# Minibinder design against a high mobility group protein from Anaeramoeba flamelloides

Target sequence: MDTNNQRPITRRRKDPNAPKRNLSAYFFYVREQRTNVQRENPELKISEISRLIAQGWKNLSETERGPYHSLANEDKIRYKKEMEEYQKTKEMK

Starting minibinder: SSSEEDLIEELKDAAEAGEEEIAKPKDPRDAIEEAETIIEGAKDLVREYGIYSARVEFYLRQFEIRLRRALRRAIIRLEEEEARAAQ

Predicted starting complex, target first:
């Protein structure tokens, strides 16, 4: 029986030519809001900005989350297309 | 350390949001895909910060465990709904 060792989970991508993974709706929201909240609150600490963003997401209705789900879905389509092309290139070797 | 704590708090917030999103799909395959996307997003967040301390690795591992548990619950619920609908 193999013993389970702690290993770095995220240290490095294995293949730099592999397509970047798609983002979830929440991460699209965070990326968009980080700029806006920092600009509107220039003296706040990063931790305070992060909490405002997370609270903002929790307060969104499902309808208000819709645009971020649309972005996530478009990115999923991009990723699947790129991943299909990547696999074809690997198979031709 | 301040950047490390910021990252850890972002992971906790992302896990809470992720649990909520994993519960929404009506198809187990979509729930699995959503969970994988969220977990990989958390790994990308750690890479963006560039902080690989033992503490950060612990919270990322807890993130993955938490999300996969939420996924398991979602799949069980969907299977129960399917079984009840077939009666």

All structures and binding effects described here are computed, and none are measured.

## 1. K24L, A42R, L45M

This candidate is predicted to destabilize the complex strongly. In the starting design, the first baseline, binder K24 forms a salt bridge with target E62, while binder A42 and L45 only graze target F27. Leucine cannot pair with a charge, and arginine brings bulk and charge near an aromatic ring. The candidate cannot be placed reliably on the target, so the cause is unclear.

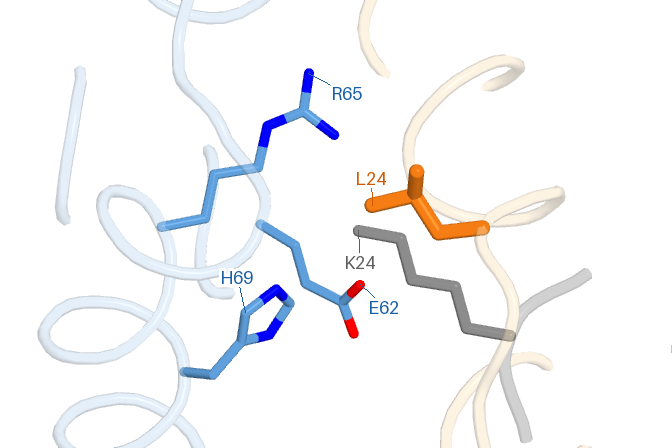
K24L beside target E62, R65 and H69, with the old side chain gray, the new one orange and target residues blue. The close-ups each come from a single predicted structure, whose polar contacts are dashed; some don't hold up in repeat predictions, and the text doesn't count them.

## 2. E20R, E34M, T37I

These substitutions are computed to be very unfavorable. In the baseline, binder E20 pairs with target R65, T37 hydrogen-bonds to target R21, and E34 brushes target S24. Reversing the first charge and removing the threonine hydroxyl could both hurt, although no dependable binding mode emerges to confirm it.

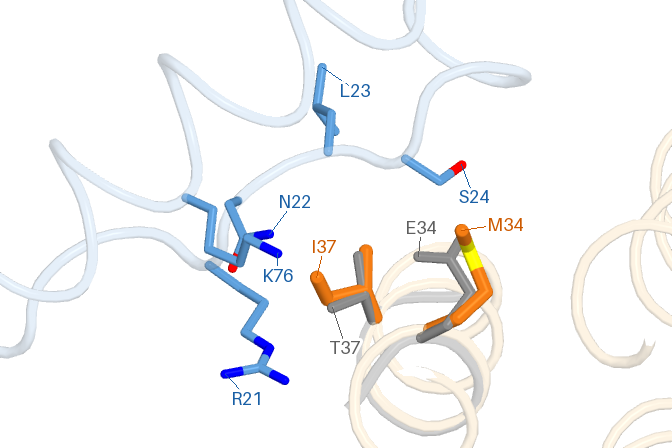
T37I and E34M, laid onto the baseline pose, near target R21, N22, S24 and K76.

## 3. A14F, E20W, L60H

A large destabilization is predicted. Binder A14 sits against target Y26 and F27, where phenylalanine may not fit, and tryptophan cannot keep E20's salt bridge to target R65. Binder L60 has only marginal contact with target I9 and T10. The candidate's placement is too uncertain to test these ideas.

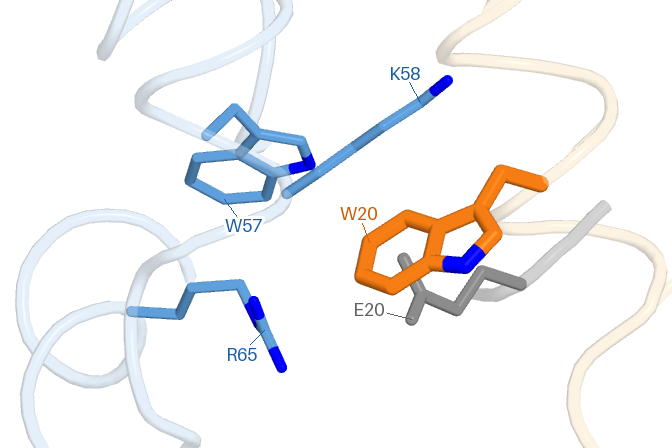
E20W with target W57, K58 and R65.

## 4. D13Y, E40D, D44R

The combination is computed to be clearly favorable and becomes the baseline. On the binder's first helix, D13 touches only target A54, whereas tyrosine spreads across target S50, R51 and A54. On the second helix, D44 hardly reaches target R21, but arginine hydrogen-bonds to its backbone and packs against target L23, despite the nearby positive charge of target R31. Binder D40 rests on R21 as glutamate did.

The broader packing and new hydrogen bond plausibly outweigh the loss of binder E9's salt bridge to target R51 and binder R47's hydrogen bond to the target T10 backbone. No substitution can be credited alone.

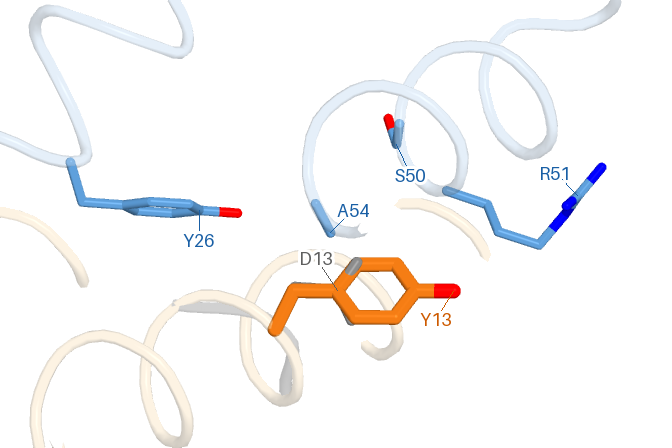
D13Y with target Y26, S50, R51 and A54.

## 5. A17G, R44N, R47Q

This set is predicted to be highly destabilizing, and no trustworthy pose results. Glycine removes the methyl group that binder A17 sets against target Y26 and tends to weaken helices. Asparagine may be too short to reach target R21 and L23 as binder R44 does. Binder R47 has no persistent contact to lose in the baseline.

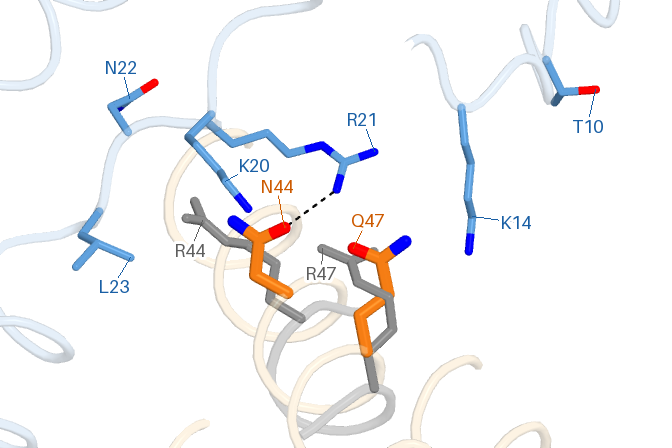
R44N and R47Q near target T10, K14, R21 and L23.

## 6. D6A, E10D, A17L

The computed effect is strongly unfavorable. Binder L17 extends beyond target Y26 to A54, W57 and K58, but the pose shifts, and binder E20 and E21 lose their salt bridges to target R65. E21 also lets go of target H69. The leucine may wedge the helix out of position, so more packing need not help. Binder D10 keeps glutamate's bonds to target R34 and S50, while A6 loosens the contact with target I46.

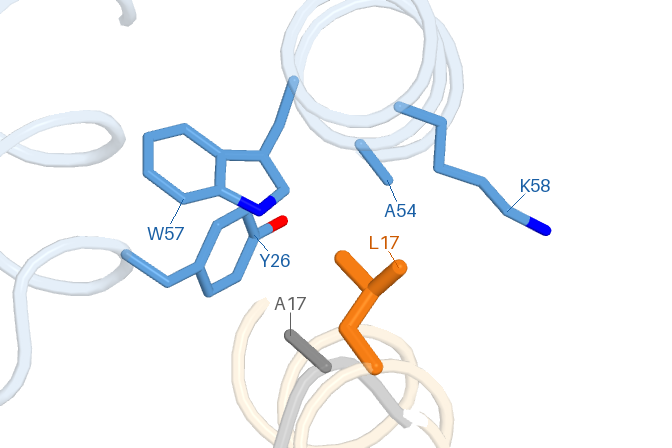
A17L with target Y26, A54, W57 and K58, the old binder laid onto the new pose.

## 7. E10M, E20R, D40Y

Together these are predicted to destabilize the complex severely. Binder M10 still touches target R34 but lacks glutamate's salt bridge to it and hydrogen bond to target S50. Binder R20 trades attraction to target R65 for a position near the like-charged target K58. Binder Y40 stays on target R21, yet the pose moves. The lost charge pairing is a likely contributor.

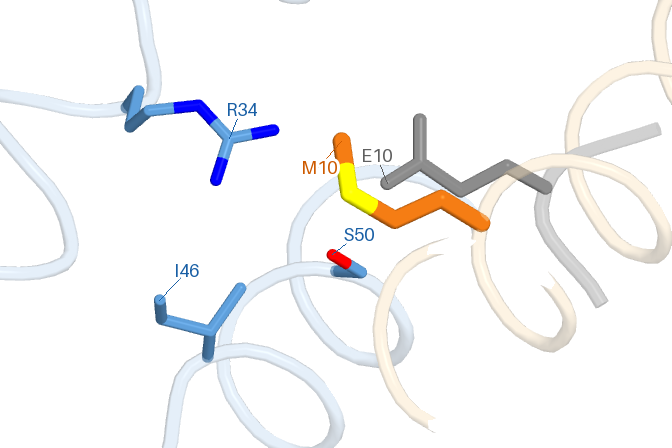
E10M with target R34, I46 and S50.

## 8. E10L, E33D, Y49E

This candidate is computed to be far less favorable than the baseline. Binder L10 gives up the polar bonds to target R34 and S50, and binder Y13 slips off target S50 and R51. New salt bridges do form: binder D33 switches from target K80 to R21 and K76, and binder E49 picks up target R34. They apparently cannot make up for a poorly seated first helix.

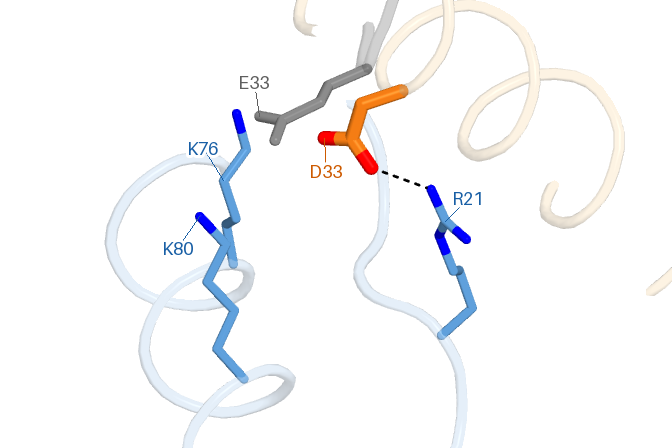
E33D with target R21, K76 and K80.

## 9. Y13N, E21D, E48Q

The prediction is a large loss of stability. Binder N13 hydrogen-bonds to target S50 but covers less surface than tyrosine, no longer packing on target R51. Binder D21, shorter than glutamate, loses the salt bridge to target R65 and the hydrogen bond to target H69, suggesting that reach matters as well as charge. Binder position 48 has no lasting contact either way.

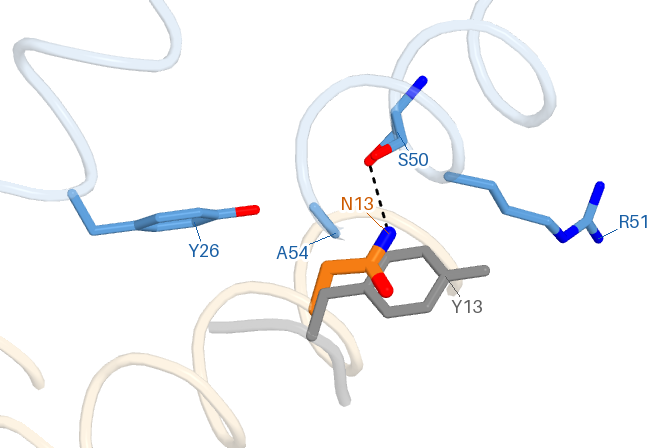
Y13N with target Y26, S50, R51 and A54.

## 10. E16N, V46L, E48G

These substitutions are computed to be very unfavorable. Neutral asparagine drops binder E16's salt bridge to target K58, and binder L46 loses valine's faint contact with target T10. Glycine at binder position 48 may weaken the second helix. These modest contact changes do not fully explain so large an effect.

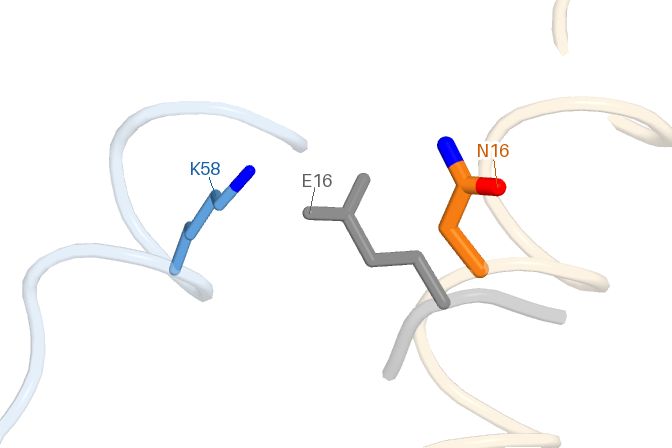
E16N with target K58.

## 11. D6N, E33D, A42M

This trio is predicted to stabilize the complex clearly and is carried forward as the baseline. Binder N6 keeps aspartate's contact with target I46, adds packing on target S47, and hydrogen-bonds to target S50, an amide being able to donate as well as accept. Binder D33 again exchanges target K80 for R21 and K76, this time with binder E10 in place. Binder M42, like alanine, only skims target F27, while binder I38 now settles on target S24. The added polar contacts probably help, though their shares are unresolved.

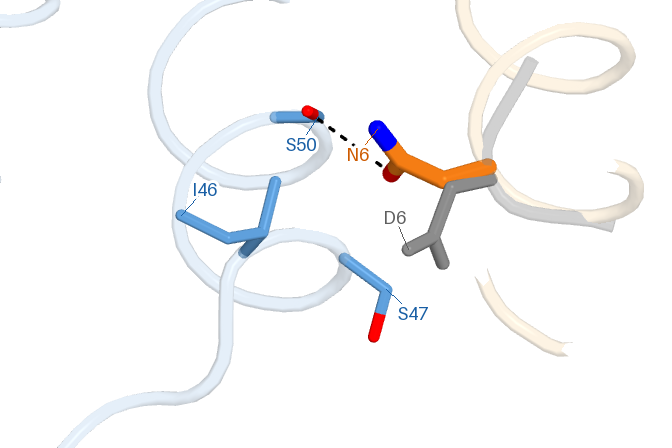
D6N with target I46, S47 and S50.

## 12. E21S, E36T, T37E

The result is computed to be plainly unfavorable. Binder S21 reaches neither target R65 nor H69. Binder T36 loses glutamate's salt bridge to target R21, and E37 loses threonine's hydrogen bond to the same arginine. E37 does bond to target N22 and K76, but that seems insufficient compensation.

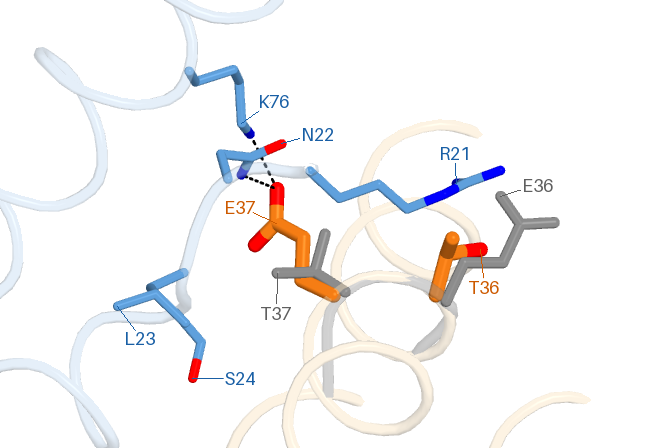
T37E and E36T near target R21, N22, S24 and K76.

## 13. Y13W, E36P, R47Q

A clear destabilization is predicted. Binder W13 covers the same target residues as tyrosine, and Q47 merely brushes target K14. Proline removes binder E36's salt bridge to target R21 and can distort a helix. Binder D33 and T37 also lose their bonds to R21, which points to proline as the likeliest cause.

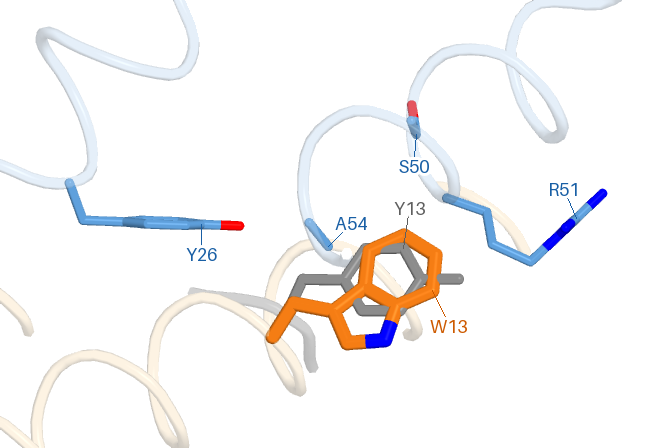
Y13W with target Y26, S50, R51 and A54.

## 14. E20D, K24L, K43R

This combination is computed to be strongly unfavorable. Aspartate may fall short of target R65, which binder E20 reaches, and leucine cannot replace binder K24's pairing with target E62. K43R keeps the charge of a side chain lying on target T10. With no reliable structure for this complex, the explanation stays tentative.

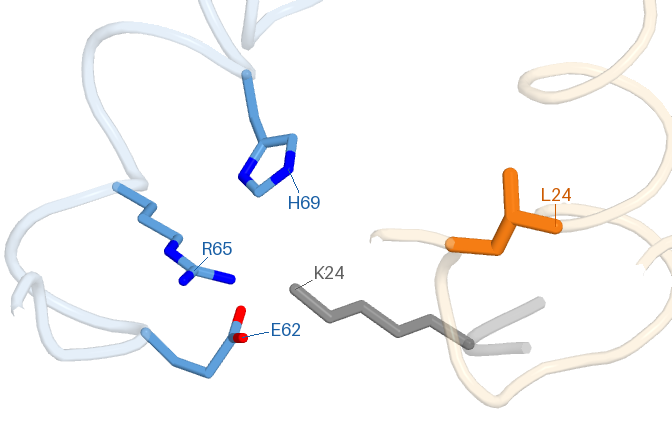
K24L, laid onto the baseline pose, with target E62, R65 and H69.

## 15. E10H, E21L, I38T

The candidate is predicted to destabilize the complex greatly. Binder H10 hydrogen-bonds to target Y26 instead of engaging target R34 and S50, and binder N6 loses its own bond to S50. Binder L21 cannot make glutamate's polar bonds to target R65 and H69, and T38 leaves target S24. The first helix thus appears to lose anchors at both ends.

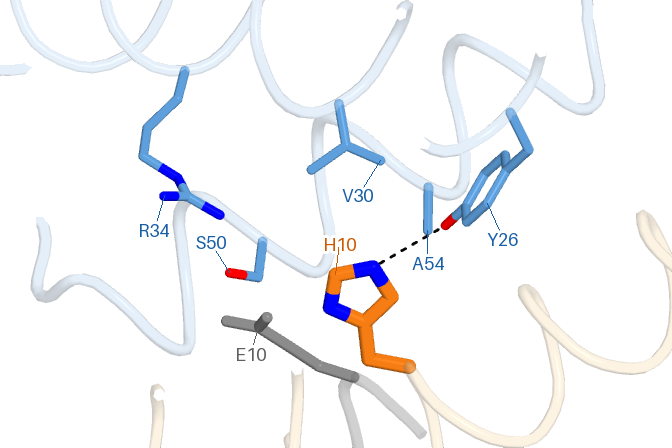
E10H with target Y26, V30, R34, S50 and A54.

## 16. D40Y, M42Q, R47K

The computed outcome is highly unfavorable. Binder Y40 extends from target R21 onto L23, while Q42 and K47 make little or no contact. The pose shifts, separating binder E10 from target R34 and binder N6 from target I46 and S50. Candidate 7 also contains Y40 and also shifts, so the ring may be too bulky here.

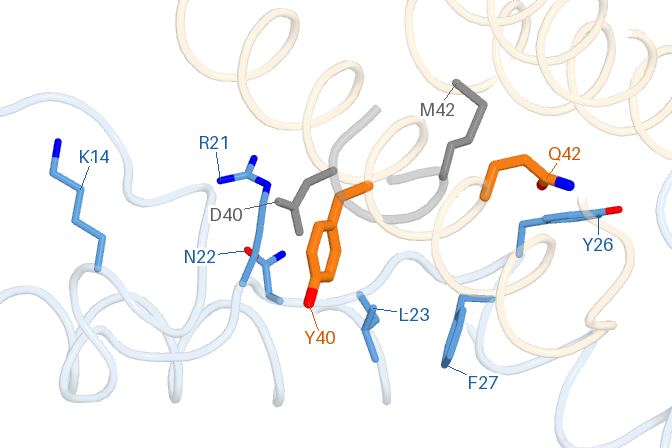
D40Y and M42Q near target R21, L23, Y26 and F27.

## 17. N6V, K24H, E57Y

These substitutions are predicted to leave stability about unchanged, and the baseline stays. Binder V6 retains target S47 but loses I46 and the hydrogen bond to S50. Binder H24 gives up lysine's salt bridge to target E62, along with its repulsion from target R65. Binder position 57 makes no persistent contact before or after. The lost bonds therefore look dispensable, or their loss is offset.

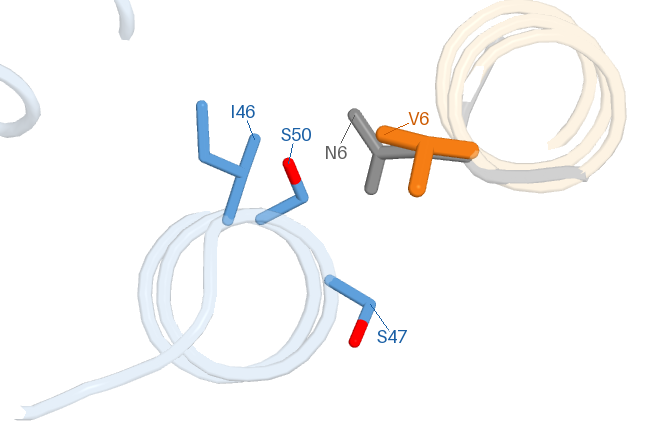
N6V with target I46, S47 and S50.

## Final design

Candidate 11 is the best overall, computed to be far more favorable than the start, with a confidently modelled interface. It carries D6N, D13Y, E33D, E40D, A42M and D44R.

Final sequence: SSSEENLIEELKYAAEAGEEEIAKPKDPRDAIDEAETIIDGMKRLVREYGIYSARVEFYLRQFEIRLRRALRRAIIRLEEEEARAAQ

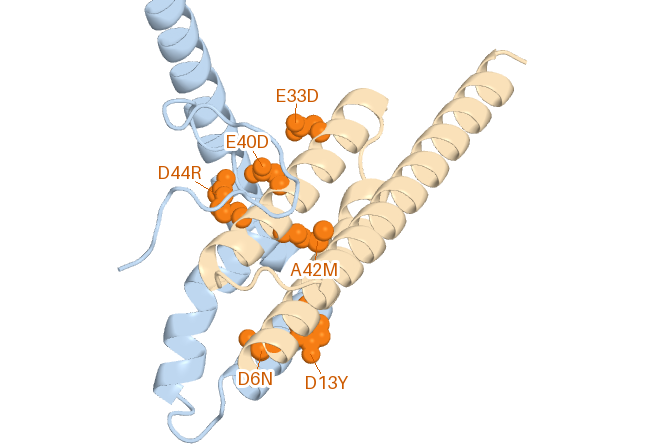
The final complex, with the target pale blue, the binder pale orange and side chains that differ from the start as orange spheres.

## What the target wants

Every candidate combines substitutions, so preferences at single positions are inferred.

On the binder's first helix, the predictions favor glutamate at position 10 for target R34 and S50, at 20 for target R65, and at 21 for target R65 and H69. Between these anchors, they favor tyrosine at 13 across target S50, R51 and A54, and alanine at 14 and 17 against the aromatic patch around target Y26. Binder positions 6 and 24 appear more tolerant, although both candidates with L24 fare badly.

On the second helix, they favor surrounding target R21: acidic side chains at binder positions 33 and 36, a threonine hydroxyl at 37, a compact aspartate at 40, and arginine at 44 to reach its backbone.

The predictions argue against shortening, neutralizing or reversing the anchoring glutamates, adding bulk at binder positions 14, 17 or 40, and putting glycine or proline into the helices. Extra contacts are not expected to help when they displace the existing anchors.